# Editing a minibinder against a transcriptional repressor

The target is a transcriptional repressor from unclassified Candidatus Epulonipiscium, or possibly one domain of it.

Target sequence: MAYNTKNRQQLLEIIKSQKDRYIAIDEIHAALEKQNIKMSLSTIYRYIDYLQEENLVSQYIDVNDKKSYFRYIGDNPDCKQHLHLKCTQCGITIHLPPDTLNQDNIQDFKIEYNSSIINGICKNCQ

Starting binder: QALDLDFSNIDKEELAKVIKAFREGKKDFTAEEFYKAQDVLFKEMGLKNYESAKNYLYNLVKKKGVDAAMKVLAEFYDDYVEEKAQ

The predicted pose of the binder on its target:
Amino acid sequence: MAYNTKNRQQLLEIIKSQKDRYIAIDEIHAALEKQNIKMSLSTIYRYIDYLQEENLVSQYIDVNDKKSYFRYIGDNPDCKQHLHLKCTQCGITIHLPPDTLNQDNIQDFKIEYNSSIINGICKNCQ
Amino acid sequence: QALDLDFSNIDKEELAKVIKAFREGKKDFTAEEFYKAQDVLFKEMGLKNYESAKNYLYNLVKKKGVDAAMKVLAEFYDDYVEEKAQ
């Protein structure tokens, strides 16, 4: 059954268009409204559930604001275990490339990537 | 407005009354009452991103109040009812 298939395709395209940037639910909702697509929060969450079950989207949960953030991973489904950068001024959250830091031996800690974030101030907010 | 709502044991029929009362103008829902209705609805829907949705609505209650969150919850309810009608 293809419930609002065009609208769901556009939701996926919004997530894909972020490339390496993670996007929150309220940003997805705002982007859809900007395109005159009225999709309830309920429908957004249900489609996100589907995308995660299909391994097309990964989730990151920010421990400070408890918000969920999503990134398209359909092209690279093995790319789930990375740290994230968040600007504390503007809220931009990006995927830290795997070769940016030596992450193998951080004080003998096992890194919990889904709940870990590096807070800073991005170049635009400096 | 005096209402026949029973928040001690909300089931599917009581949830419908809660949403109806909101749409008829009830504005004195407490946050506790809202969270009880939310939990019943999300359980009935089987929403897998349940914790994310709860956190979104929790922040909405804090920032804009229970009435704003009830508006969103009613949208969830409409989707639930539409799905059950199929």

All structures and outcomes here are computed predictions about the interface, not measurements.

## The loop and helices around target Tyr45

Is editing the binder's alanine 53 to glycine, tyrosine 56 to asparagine and glutamine 86 to glutamate a gain, a loss or neutral for binding? A predicted loss. In the starting binder's helix 3, Ala53 rests against target Tyr45 and Tyr56 against target Leu41. The new design has no reliable placement, perhaps because it sheds nonpolar surface and glycine loosens the helix.

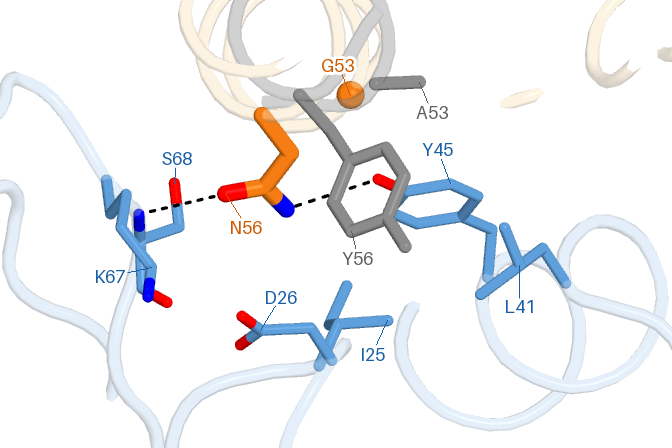
Tyrosine 56 to asparagine and alanine 53 to glycine near target Leu41 and Tyr45, with old side chains gray, new ones orange and target residues blue. Here and below, any dashes link polar atoms that lie close in one sampled model; the text counts only contacts that most of the models share.

Does changing leucine 47 to lysine, tyrosine 56 to leucine and phenylalanine 76 to valine reduce the binder's hold? Yes, the predicted hold weakens. The original residues cover target Leu41, Ser42, Tyr45 and Arg46, while this design finds no dependable fit. Lysine may be unwelcome beside the positive Arg46.

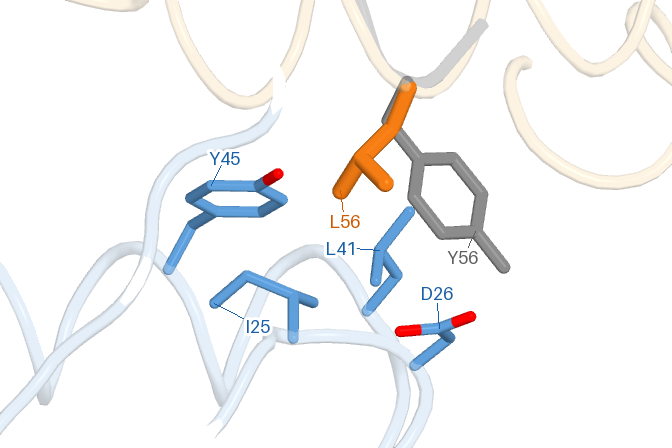
Tyrosine 56 to leucine, overlaid on the earlier pose, near target Asp26 and Leu41.

Should we expect leucine 47 to aspartate, valine 72 to tyrosine and glutamine 86 to methionine to leave binding intact? No, predicted binding changes for the worse. The new contacts are uncertain, but aspartate may pack poorly against target Tyr45, and tyrosine may crowd the spot where valine meets target Leu41.

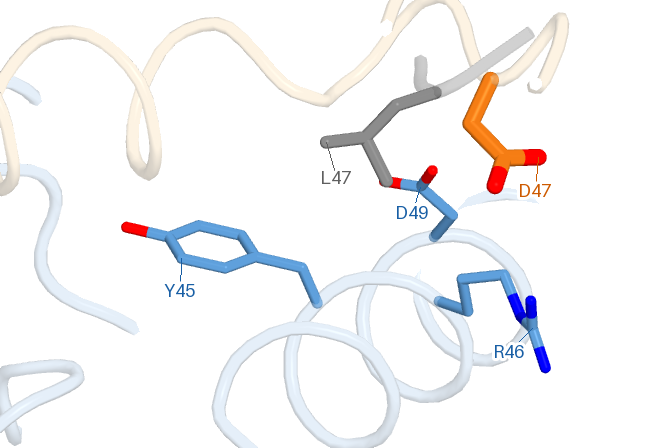
Leucine 47 to aspartate, overlaid on the earlier pose, near target Tyr45, Arg46 and Asp49.

How do asparagine 49 to lysine, phenylalanine 76 to threonine and glutamate 83 to isoleucine change affinity? They are predicted to lower it. No convincing complex emerges. The edits remove Glu83's salt bridge to target Arg46 and the asparagine that hydrogen-bonds to target Asp49, Gln52 and Gln59, either of which could matter.

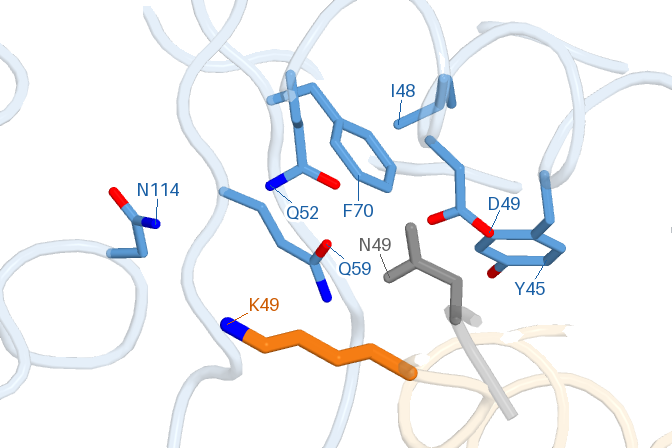
Asparagine 49 to lysine near target Asp49, Gln52 and Gln59.

How does a design with asparagine 49 to leucine, alanine 53 to methionine and phenylalanine 76 to threonine compare with the running best? It is predicted to outperform it, and all three edits carry forward. Leu49 trades side-chain hydrogen bonds for packing that takes in target Ile48 and Phe70. Met53 reaches beyond target Tyr45 to Leu41 and Ser42, possibly compensating as the smaller Thr76 lets go of Leu41.

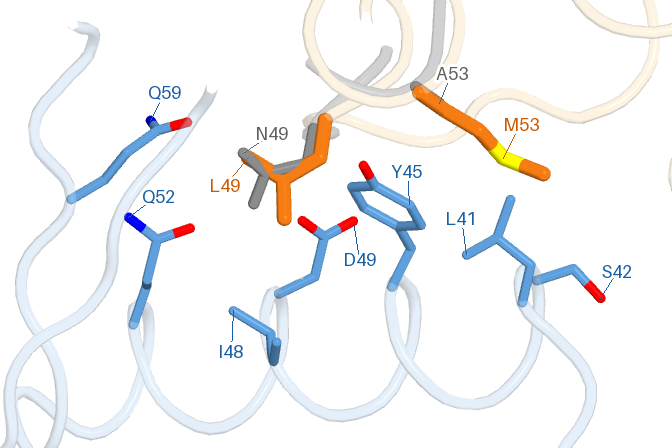
Asparagine 49 to leucine and alanine 53 to methionine near target Leu41, Tyr45 and Ile48.

What does leucine 47 to phenylalanine mean for binding? Enhanced binding is predicted, and the edit stays. The ring keeps contact with target Arg46 but not Tyr45. Elsewhere, binder Tyr56 gains a hydrogen bond to target Asp26, and binder Ser52 stops bonding to Tyr45. The benefit may come from a shifted fit, though these contacts don't settle it.

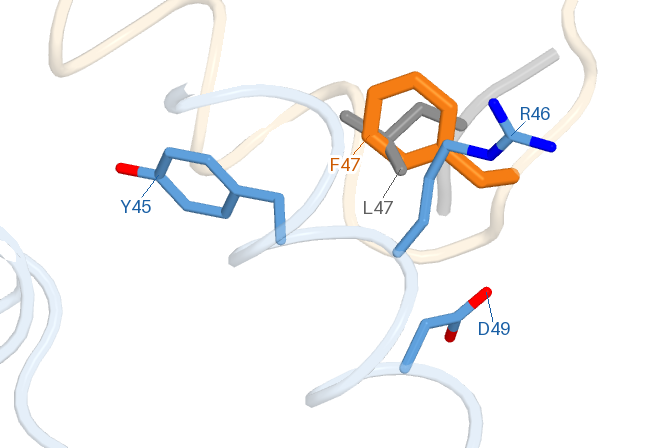
Leucine 47 to phenylalanine near target Tyr45 and Arg46.

## From the loop along helix 3

Is lysine 48 to leucine, with serine 52 to aspartate and leucine 57 to methionine, a gain, a loss or neutral? A computed loss. Asp52 adds packing against target Tyr45, but Met57 only grazes target Leu41, and Lys48's salt bridge to target Glu53 disappears. Hydrogen bonds to target Asp26 and Asp65 also go, which may add to the cost.

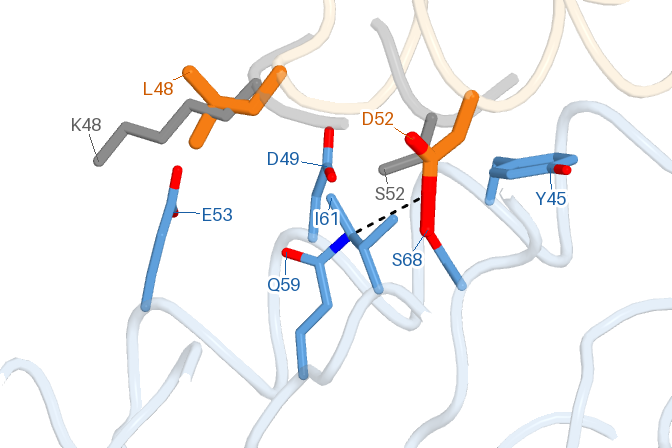
Serine 52 to aspartate and lysine 48 to leucine near target Tyr45, Glu53 and Ser68.

Do leucine 49 to asparagine, tyrosine 56 to phenylalanine and asparagine 59 to glutamate loosen the hold? Yes, the modelled hold is reduced. Asn49 recovers hydrogen bonds to target Gln52 and Gln59. However, Phe56 lacks the hydroxyl that bonds to target Asp26, and Glu59 drops the bond to target Asp65's backbone.

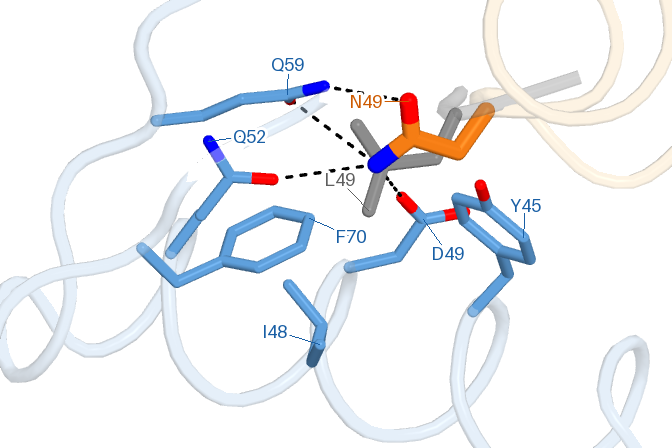
Leucine 49 to asparagine near target Asp49, Gln52 and Gln59.

Will asparagine 59 to glutamate alone leave binding intact, or change it? Predicted binding stays about the same, and the edit is not kept. Glu59 merely brushes target Lys66, so the lost bond to target Asp65 seems dispensable. That points to position 49 or 56 in the previous design's decline.

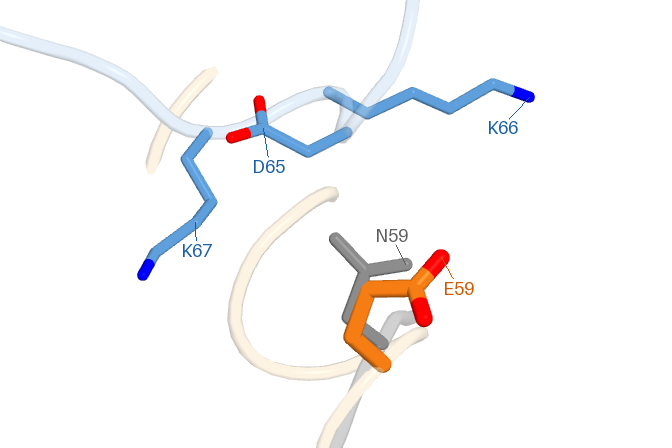
Asparagine 59 to glutamate near target Asp65 and Lys66.

## Helix 3 and the end of helix 4

How do serine 52 to threonine, aspartate 79 to serine and glutamate 82 to tyrosine affect affinity? They sharply lower predicted affinity. In the running best, Ser52 hydrogen-bonds to target Gln59 and Ser68, and Asp79 to target Ser40 and Ser42. Branching at 52 or a shorter reach at 79 could disturb those bonds, but the new arrangement is too uncertain to tell.

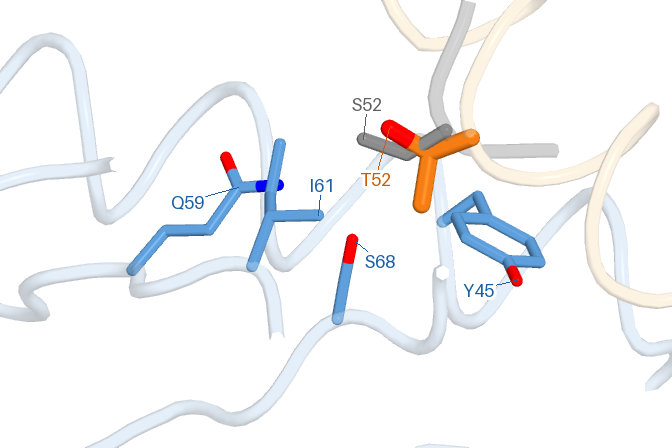
Serine 52 to threonine near target Tyr45, Gln59 and Ser68.

How does tyrosine 56 to lysine, with glutamate 82 to aspartate and glutamine 86 to methionine, measure up to the running best? It is predicted to fall far short. Lys56 forms a salt bridge with target Asp26 and still meets Leu41, while positions 82 and 86 make no lasting contact before or after. An ion pair seems a poor substitute for the aromatic ring.

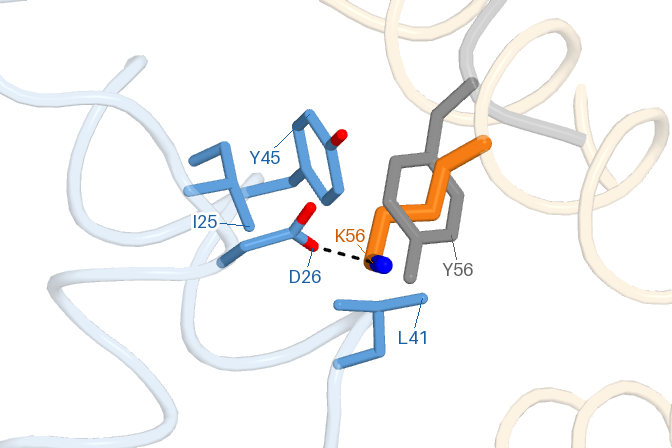
Tyrosine 56 to lysine near target Asp26 and Leu41.

What follows from tyrosine 56 to leucine, glutamate 82 to tyrosine and glutamine 86 to arginine? Greatly reduced predicted binding. The design cannot be placed with confidence. Of the replaced residues, only Tyr56 steadily touches the target, again suggesting that its ring matters.

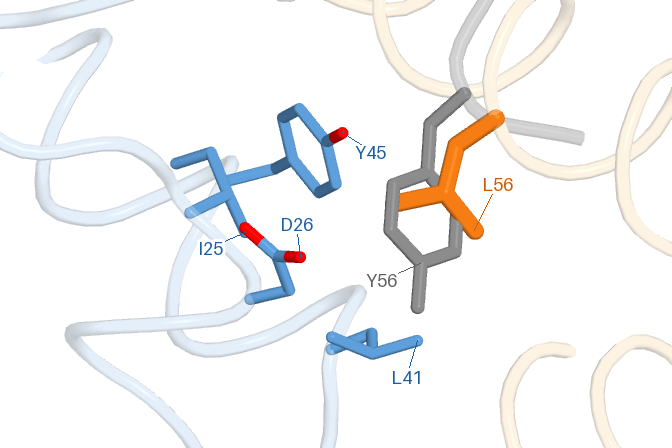
Tyrosine 56 to leucine near target Ile25, Asp26 and Leu41.

## Binder position 52 and the loop

Is serine 52 to aspartate by itself a gain, a loss or neutral? Roughly neutral in the prediction, so the running best stands. Aspartate keeps the bonds to target Gln59 and Ser68 and leans against Tyr45, perhaps offsetting the loss of binder Tyr56's bond to target Asp26.

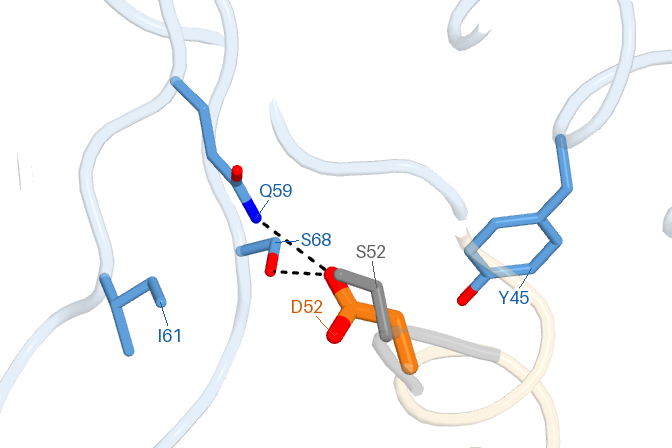
Serine 52 to aspartate near target Tyr45, Gln59 and Ser68.

Does combining lysine 48 to leucine, leucine 49 to asparagine and serine 52 to aspartate weaken the hold? No, the predicted hold becomes far firmer, and this is now the running best. Leu48 exchanges the salt bridge to target Glu53 for packing against Gln52. Asn49 hydrogen-bonds to target Asp49, Gln52 and Gln59 while still touching Tyr45 and Phe70. Asp52 bonds to target Tyr45 and the backbone of Ser68, and binder Met45 gains a backbone hydrogen bond to target Arg46.

Each of these edits has already appeared in a losing design, so they seem to depend on their neighbours, perhaps seating the loop together.

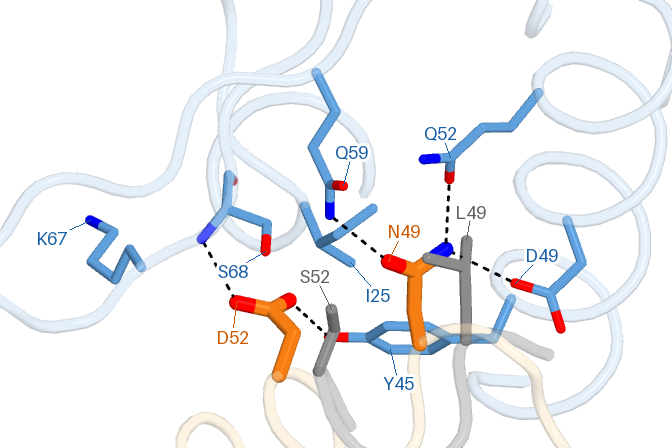
Leucine 49 to asparagine and serine 52 to aspartate near target Tyr45, Gln59 and Ser68.

## Around target Ser42 and Arg46

Should phenylalanine 47 to serine, methionine 53 to phenylalanine and glutamate 83 to aspartate leave binding intact? No, predicted binding gets much worse. Phe53 and Asp83 keep their predecessors' partners. Ser47 bonds to target Asp49 but gives up packing across Ser42, Tyr45 and Arg46, and binder Met45 loses Arg46 too. The missing ring is a plausible cause.

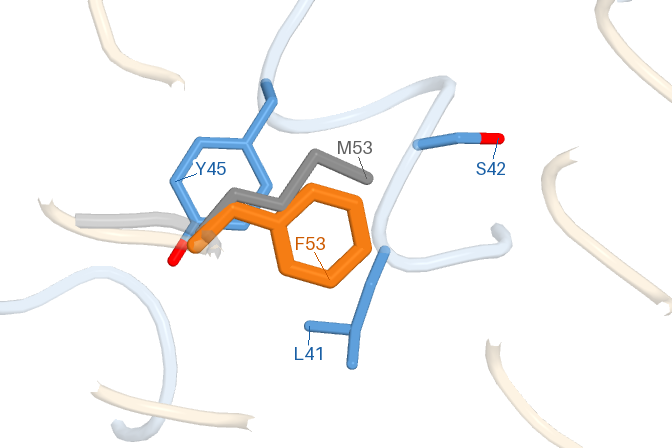
Methionine 53 to phenylalanine near target Leu41, Ser42 and Tyr45.

What do methionine 45 to phenylalanine, leucine 57 to phenylalanine and aspartate 79 to threonine do to affinity? Computed affinity drops steeply. The new rings keep the existing contacts with target Arg46 and Leu41. Thr79 loses aspartate's hydrogen bonds to target Ser40 and Ser42, and binder Asp52 loses its backbone bond to target Tyr45. These losses may explain the drop, as could the added bulk.

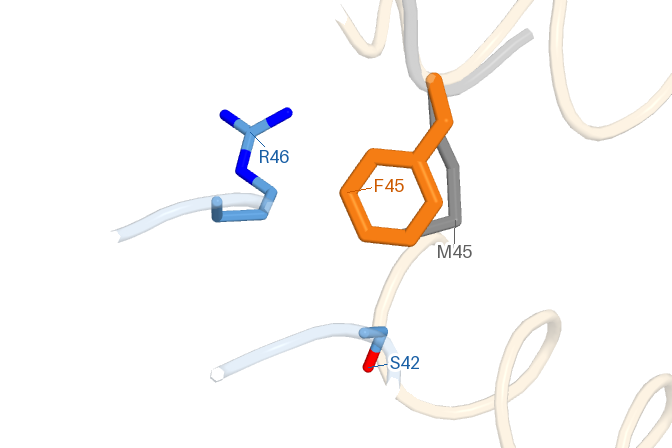
Methionine 45 to phenylalanine near target Ser42 and Arg46.

Where does a design with asparagine 49 to isoleucine, tyrosine 56 to lysine and glutamate 83 to tyrosine stand against the running best? Far behind in predicted affinity. It has no trustworthy bound structure, plausibly because it sacrifices Asn49's side-chain hydrogen bonds, Tyr56's ring and the salt bridge to target Arg46 all at once.

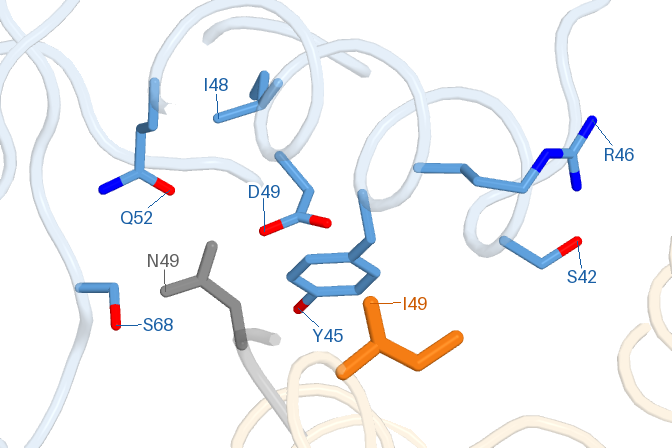
Asparagine 49 to isoleucine near target Tyr45, Asp49 and Gln52.

## The whole interface

The best design overall is predicted to bind far better than the start. It carries leucine 47 to phenylalanine, lysine 48 to leucine, serine 52 to aspartate, alanine 53 to methionine and phenylalanine 76 to threonine, with position 49 back at asparagine.

Final binder: QALDLDFSNIDKEELAKVIKAFREGKKDFTAEEFYKAQDVLFKEMGFLNYEDMKNYLYNLVKKKGVDAAMKVLAETYDDYVEEKAQ

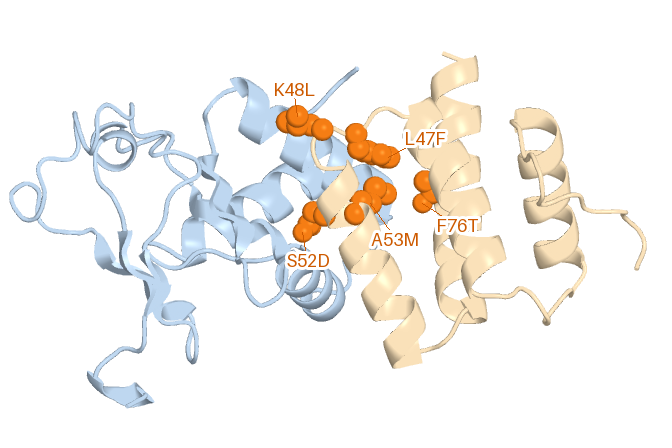
The final complex, with the target pale blue, the binder pale orange and side chains that differ from the start as orange spheres.

The predictions favor a binder that covers the target helix bearing Leu41, Ser42, Tyr45 and Arg46 with aromatic and nonpolar side chains. Binder Phe47, Met53 and Tyr56 provide that cover, supported by Met45, Leu57, Val72 and Thr76. Only Phe47's benefit is isolated by a single edit.

They also favor well-placed polar groups. Binder Asn49 and Asp52, alongside Leu48, supply hydrogen bonds around target Tyr45, Asp49 and Gln59. On helix 4, the favored side chains are acidic: Asp79 for target Ser40 and Ser42, and Glu83 for target Arg46.

Although the evidence comes from combined edits, the predictions argue against small or charged residues at binder position 47, against replacing Tyr56, and against removing the acids at 79 and 83. They favor judging positions 48, 49 and 52 as a set, since the same side chains fare very differently in different company.